Side-chain replacements in a minibinder against an archaeal 4VR protein

The starting design was a helical minibinder of 93 residues that lay against its target mainly through helices 1 and 5. The target was a 4-vinyl reductase 4VR domain-containing protein from a Candidatus Jordarchaeia archaeon. All structures, and all effects on binding, were computed rather than measured.

Target sequence: MSMIDANLAVLFLKQSFEDVGKVFGPSYIKLLVDYAKQFEAEKLGELPPAEIQTLDDVVNYILKNLDRYPRGYCALVFGNAKADSKIEGATGAAWKRSGLNALKQLMQASGLLGETLELKEALEKSQEFAKSINMAAQLQFIKESEDTVSVVVEKCPFTDSCEAFDREGISRVAGRRECANLICYTAAAQLVTGKQCDYSLVRNEGKCVGKIFLV

Starting binder: MKIGPKLNLAGLYVLAQEIRKMSPDDTEEDIKKKAEDALNDLKEKNPDNEELREEIDSFIESDEFDELVSLISKYNKGEAKSSDVALFINKLS

Modelled complex:
């Protein structure tokens, strides 16, 4: 794994969750930071310095320690999901509603927007982009209909966050699993198709199977 | 209002892609040209985005761009850590 790629994942998530914080306020950011510090401390086997209090502080700390824990972006994913569960009652919607401008900027930079004709093709192009920032799961997209694509997740970069959620029994989106991948891919599909999209996911014994569909 | 030179995430992305293609033999002049070309290409792909164009122009003319070029050169030669580059890039976001 290129260290530059892991850095991009951290910076993408930082901006995404800053944007969420602009909507939900400083208490969301404070919770995210505290939970990200907790997660990082577990992975590094040591407590972060007490002066780490802002999102910038914890992001810089994660970046400094990517050589010890290359999946440091998982700390931000965990922090967001747990903070969201405390503020919005486990809706999981904060990122989708308020934190997707960063994705739009990156898709515009990669030339992705405006070129895809079908849902499956849009998702496959989005995977090329996700690989470039070391956030790609290894995904298989299977067309079920014009409106629905099944997703098999074979290799997930966020497994560490999901395992932590499972261990802590963190409530997720009402009746469905929060998934950093499928939230982003659903958002990409909406941007390319111009239509409302949603997703579902089943996780069993570390394997995830989902669907992305037009609403 | 801008507060010093900044580069949005799209700009940071294209620079990171360019860094992957570089070699230890690239001079600072080579690196600067490659980085400028990548950023100018981003502007050409986004002709209606005046804010992005202004951010890129301001960054290319800044001392921070020269500092980044120097840091990339050291990184490519193994004289700086990737964390040094990443922390600098984070300041630009």
């Amino acid at each position: 794994m290129s260290m530059i790629d892991a850095n991009l994942a951290v910076l993408f998530l930082k901006q995404s969750f800053e944007d969420v914080g602009k909507v939900f306020g400083p208490s969301y950011i404070k919770l995210l930071v505290d939970y990200a510090k907790q997660f990082e401390a577990e992975k590094l086997g040591e407590l972060p310095p007490a002066e780490i209090q802002t999102l910038d502080d914890v992001v810089n700390y994660i970046l400094k320690n990517l050589d010890r824990y290359p999946r440091g972006y998982c700390a931000l994913v965990f922090g967001n999901a747990k903070a969201d569960s405390k503020i919005e009652g486990a809706t999981g919607a904060a990122w989708k509603r308020s934190g997707l401008n960063a994705l739009k900027q990156l898709m515009q930079a990669s030339g992705l927007l405006g070129e895809t004709l079908e849902l499956k093709e849009a998702l496959e192009k989005s995977q090329e982009f996700a690989k470039s920032i070391n956030m790609a799961a290894q995904l298989q997209f299977i067309k079920e209909s014009e409106d629905t694509v099944s997703v098999v997740v074979e290799k997930c970069p966020f497994t560490d966050s999901c395992e932590a959620f499972d261990r802590e029994g963190i409530s997720r989106v009402a009746g469905r699993r929060e998934c950093a991948n499928l939230i982003c891919y659903t958002a990409a599909a909406q941007l390319v198709t111009g239509k409302q999209c949603d997703y579902s996911l089943v996780r069993n014994e570390g394997k995830c199977v989902g669907k992305i569909f037009l609403v | 209002m801008k507060i010093g030179p900044k580069l949005n995430l799209a700009g940071l992305y294209v620079l990171a892609q360019e860094i992957r293609k570089m070699s230890p033999d690239d001079t600072e002049e080579d690196i600067k040209k490659k980085a400028e070309d990548a950023l100018n290409d981003l502007k050409e792909k986004n002709p209606d985005n005046e804010e992005l164009r202004e951010e890129i122009d301001s960054f290319i003319e800044s001392d921070e761009f020269d500092e980044l070029v120097s840091l990339i050169s050291k990184y490519n030669k193994g004289e700086a850590k990737s964390s040094d580059v990443a922390l600098f890039i984070n300041k630009l976001s």

On binder helix 1, L9 sat among target L11, F12, Q15, A102 and L106, Y13 lay against target L106, F129 and I133, and R20 paired with target D5. Helix 5 ran past target M3, N7, K14, N60 and L63, while L42 of helix 2 reached target A109. Throughout, residues belong to the binder unless marked as the target's.

1. The first round combined L12Y and N90W. L12 on helix 1 had grazed target L8, while N90 on helix 5 had hydrogen-bonded to target K14 and N60. With this pair, predicted binding ended up worse. Y12 formed hydrogen bonds to target I4 and N7, but W90 only leaned on target L11 and K14. The polar bonds lost at position 90 may have outweighed the gains.

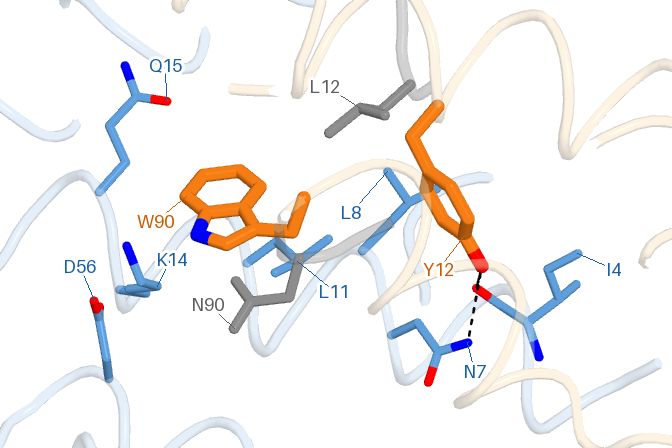
N90W and L12Y near target I4, N7, L11 and K14, with old side chains gray, new ones orange and target residues blue. These views use one predicted model apiece and draw its polar contacts as dashes; the discussion ignores those that don't recur across predictions.

2. R20T and L87A replaced the arginine paired with target D5 and a helix 5 leucine resting on target N60, L63 and K64. Against the starting design, the variant showed a computed loss in affinity. Neither shorter side chain kept a lasting contact, so either could have been responsible.

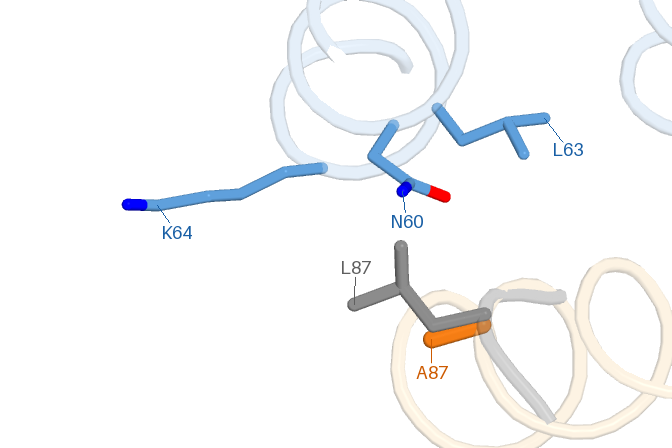
L87A beside target N60, L63 and K64.

3. I3G, E54K and S93H came together. Loop residue I3 and E54 on helix 3 had no stable partner on the target, while terminal S93 had hydrogen-bonded to target K14. Predicted affinity went up, and this variant became the current lead. H93 lay against target Q15 and hydrogen-bonded to it, while N8 and N46 gained hydrogen bonds to target Q108. These contacts plausibly helped, though no single replacement could be credited.

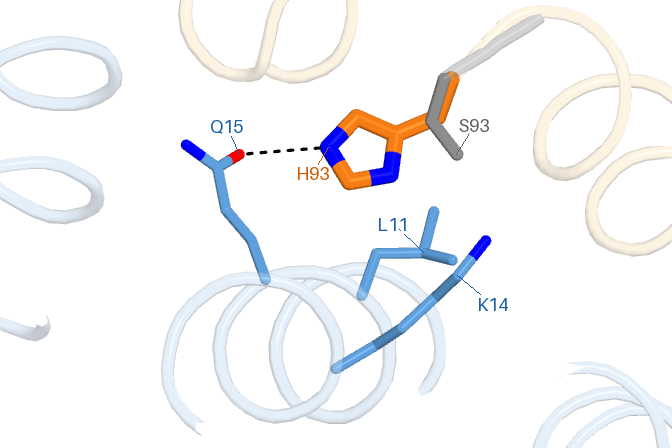
S93H beside target L11, K14 and Q15.

4. Y13G and R20N altered helix 1, where Y13 had touched target L8, A109, F129 and I133, and both residues had bonded to target S132. The binder was predicted to bind about as well as the current lead, which was kept. G13 made only glancing contact, N20 hydrogen-bonded to target D5, and Q17 engaged target S132 and I133. Q17 may have compensated, but the contacts did not fully explain why losing the ring was tolerated.

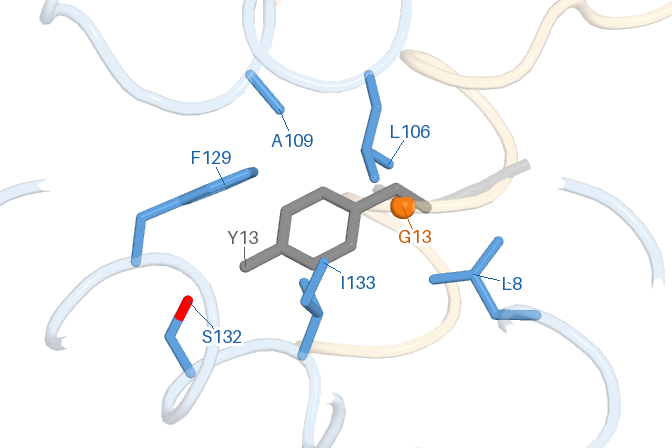
Y13G among target L8, L106, F129, S132 and I133.

5. N8L and N46D changed the loop asparagines that hydrogen-bonded to target Q108, N46 through that residue's backbone. This variant registered a large predicted loss in affinity. Both bonds vanished, although D46 still touched target Q108. Neither leucine nor a charged aspartate has a side-chain hydrogen-bond donor, which probably mattered here.

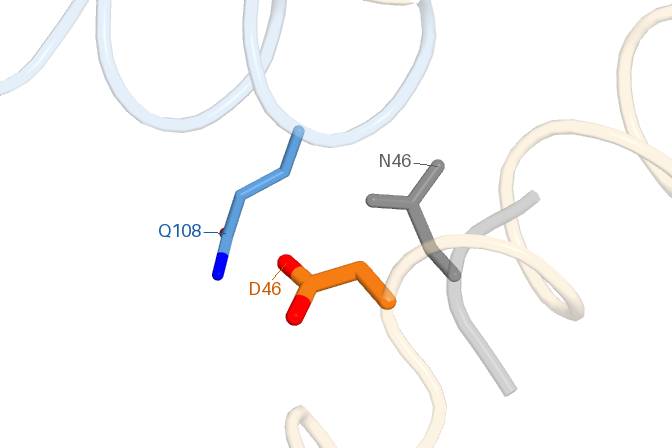
N46D beside target Q108.

6. This round tried R20L, K45Y and N90W. R20 had paired with target D5, K45 on helix 2 had brushed target Q108 and A109, and N90 had bonded to target K14, D56 and N60. Modelled affinity fell sharply. L20 touched target I4, Y45 found no partner, and W90 spread across target L11, K14, D56, V59 and L63. The bonds to target Q108 also disappeared. Added packing seemed a poor substitute for polar contacts.

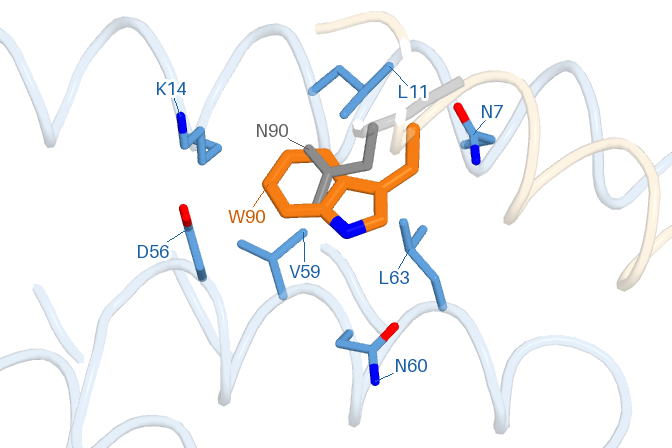
N90W among target L11, K14, D56, V59 and L63.

7. A10R, K45P and L87P changed helices 1, 2 and 5. A10 had skimmed target Q105, L106, Q108 and A109, K45 had brushed the last two, and L87 had rested on target N60. The binder ended up with weaker predicted binding. R10 met target Q105, P87 met target K64, P45 had no partner, and the bonds to target Q108 were lost. Proline lacks a backbone amide hydrogen and may have disturbed the helices.

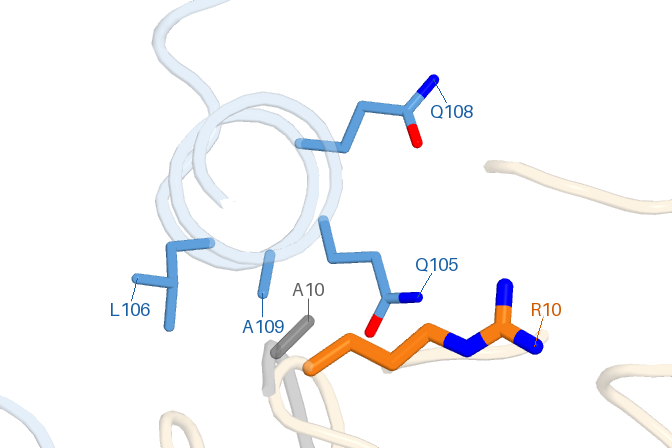
A10R near target Q105, L106, Q108 and A109.

8. L12S and L42F replaced a leucine lightly touching target L8 and L11 and another lying against target Q108 and A109. The comparison gave a computed loss in affinity. S12 remained marginal, F42 kept only target A109, and N8 and N46 lost their bonds to target Q108. The larger ring may have displaced that edge of the interface.

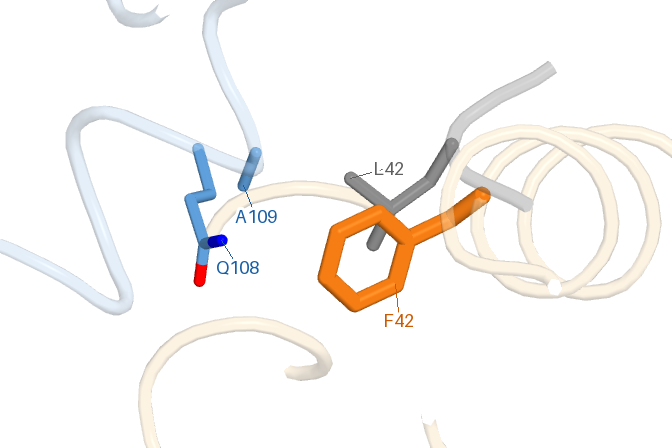
L42F beside target Q108 and A109.

9. Y13F, Q17E and R20Q all lay near target S132, which Y13 and R20 had hydrogen-bonded and Q17 had grazed. Expected affinity went down. F13 retained hydrophobic packing without the hydroxyl's bond, E17 stayed peripheral, and Q20 hydrogen-bonded to target D5. Since round 4 had tolerated losing the tyrosine and arginine, one possibility was that glutamate could not compensate as Q17 might have.

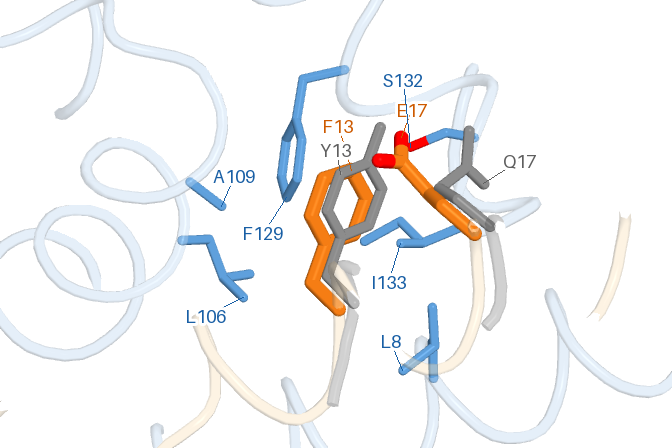
Y13F and Q17E near target L106, F129, S132 and I133.

10. N8E and A86K changed a hydrogen-bond partner of target Q108 and a helix 5 alanine tucked against target N7 and L63. With these replacements, predicted binding was far worse. K86 gained a salt bridge to target D67, but E8 only brushed target Q15 and Q105, and both loop bonds to target Q108 were gone. The new bridge apparently could not offset that loss or the added bulk.

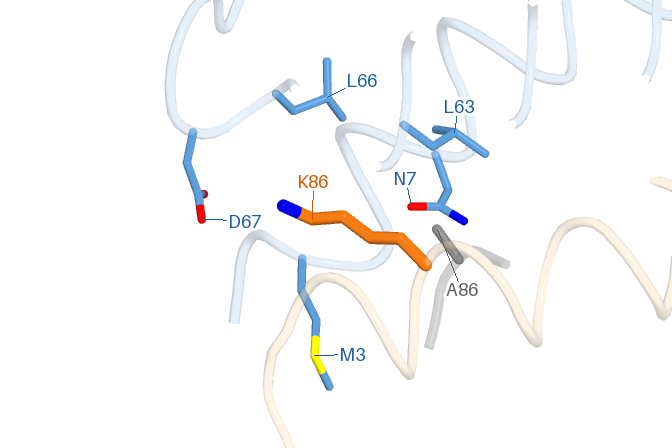
A86K among target M3, N7, L63, L66 and D67.

11. R20K and K34R exchanged one basic residue for another at each site. R20 had engaged target D5 and the backbone of target S132, whereas K34 on helix 2 had no lasting target contact. The variant showed a predicted gain in affinity and became the current lead, keeping the round 3 replacements. K20 made the same salt bridge and hydrogen bond, and R34 stayed out of contact, so the contacts did not explain the gain.

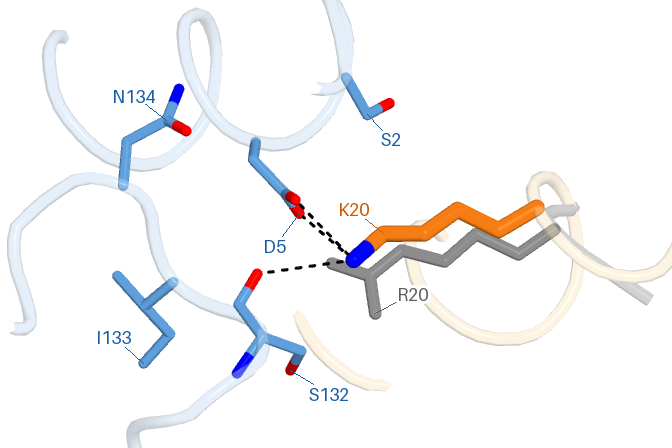
R20K near target D5, S132 and I133.

12. L42W and S83D replaced the leucine against target Q108 and A109 and a helix 5 serine touching target K64. Computed affinity dropped. Both new residues kept those neighbours, but D83 formed no salt bridge, and hydrogen bonds from N8 to target Q108 and from K45 to target A109 disappeared. As in round 8, an aromatic ring at position 42 may have been too bulky.

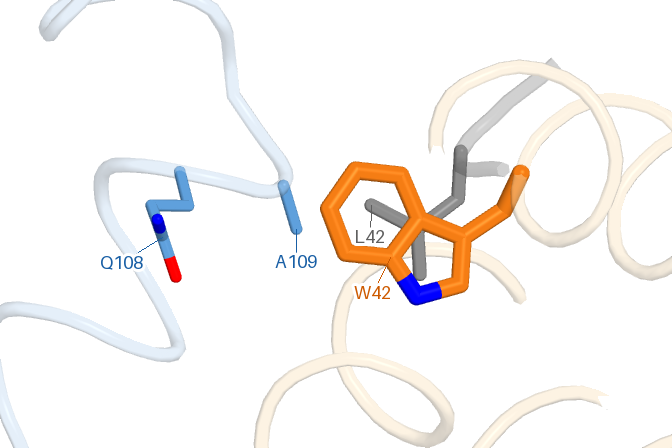
L42W beside target Q108 and A109.

13. A16V and N90E changed a helix 1 alanine grazing target I4 and the asparagine bonded to target K14, D56 and N60. Predicted binding ended up about the same, and the current lead was kept. V16 settled against target I4, while E90 formed a salt bridge with target K14 but sat near the negatively charged target D56. Gains and penalties may have cancelled.

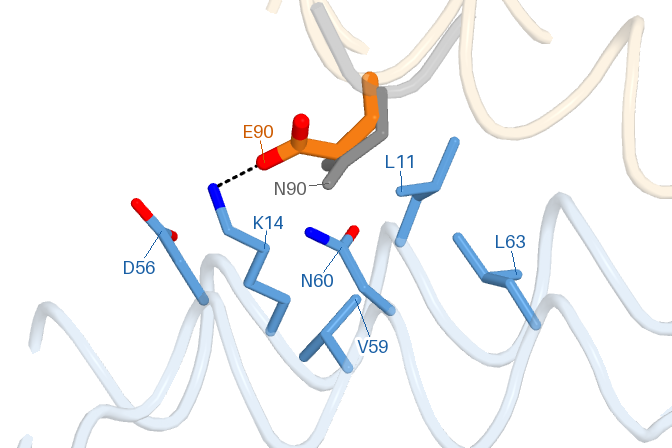
N90E among target L11, K14, D56 and N60.

14. N8S and S82T accompanied N90E in this round. N8 had bonded to target Q108, S82 on helix 5 had touched target M3, and N90 had linked target K14, D56 and N60. The result was a large modelled loss in affinity. E90 met the same charges as before and T82 bonded to target D67, but both loop bonds to target Q108 disappeared. Given rounds 5, 10 and 13, N8S was the likeliest cause, though it was not isolated.

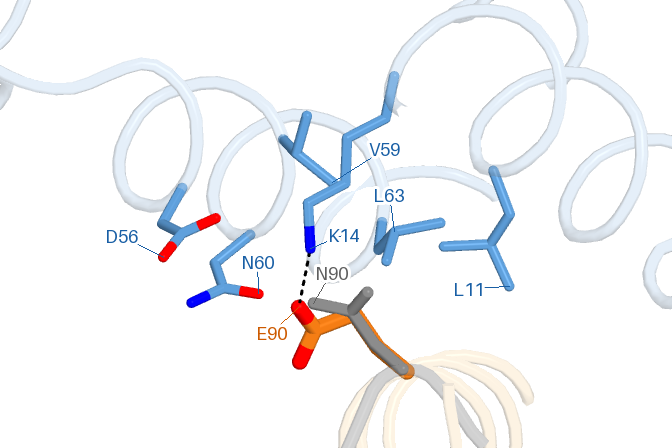
N90E near target K14, D56, N60 and L63.

15. L9F, A10R and A86T were tried together. L9 had filled its largely hydrophobic patch, A10 had touched target L106, and A86 had faced target N7 and L63. Predicted affinity went steeply down. R10 reached target Q105 and T86 bonded to target N7, but F9 lost target Q15, A102 and Q105, and N8 lost its bond to target Q108. Larger side chains may have unseated helix 1.

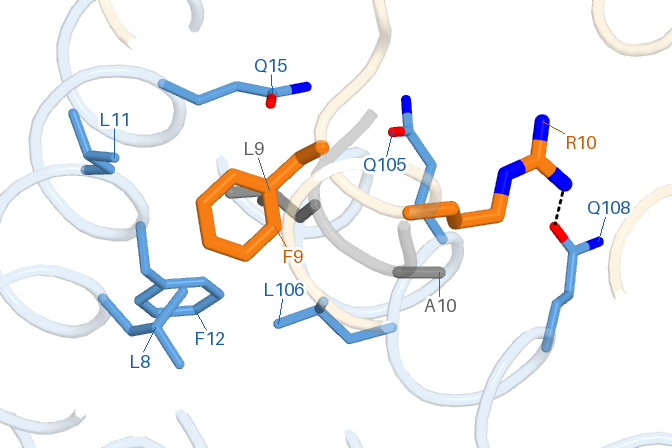
L9F and A10R near target L11, F12, Q105 and L106.

16. K20H and S82M replaced the lysine linking target D5 and S132 and the serine against target M3. The binder was predicted to bind worse. M82 extended its packing to target I4, but H20 kept only a hydrogen bond to target D5, and N8 again lost its bond to target Q108. Histidine, shorter and mostly uncharged, may have substituted poorly for lysine.

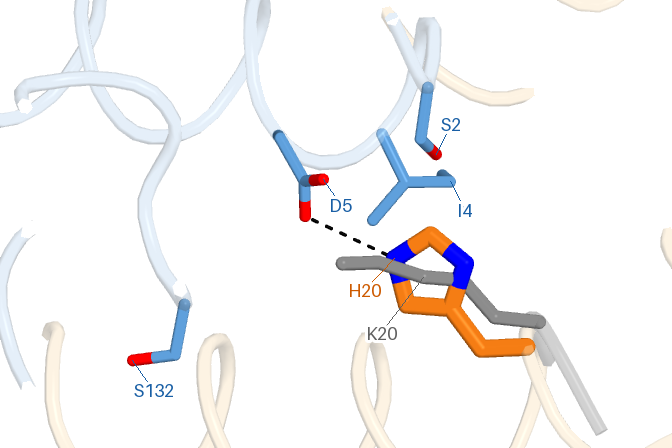
K20H near target S2, I4, D5 and S132.

The best design overall came from round 11. It carried I3G, R20K, K34R, E54K and S93H, had a confidently modelled interface, and was predicted to bind better than the start.

Final binder: MKGGPKLNLAGLYVLAQEIKKMSPDDTEEDIKKRAEDALNDLKEKNPDNEELRKEIDSFIESDEFDELVSLISKYNKGEAKSSDVALFINKLH

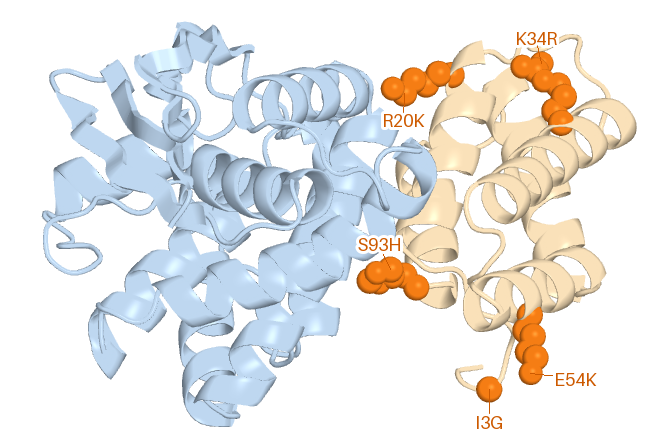
The final complex, with the target pale blue, the binder pale orange and side chains that differ from the start as orange spheres.

The predictions favored a hydrophobic centre bordered by specific polar contacts. The clearest pattern involved N8 and N46 hydrogen-bonding to target Q108: every variant that replaced N8 was predicted to bind far worse. Leucine was favored at position 9, among target L11, F12 and L106, and at position 42, against target Q108 and A109. Y13 covered target F129 and I133, although one variant tolerated its removal.

Elsewhere, the predictions favored lysine at position 20 for target D5, alanine at 86 and leucine at 87 against target L63, and histidine at 93 for target Q15. Position 90 suited a polar residue beside target K14, with asparagine retained and glutamate tolerated once. They argued against aromatic rings at 9, 42 and 90, prolines in the contacting helices, and new contacts gained at the expense of the bonds to target Q108. Because every round combined replacements, each preference remained an inference.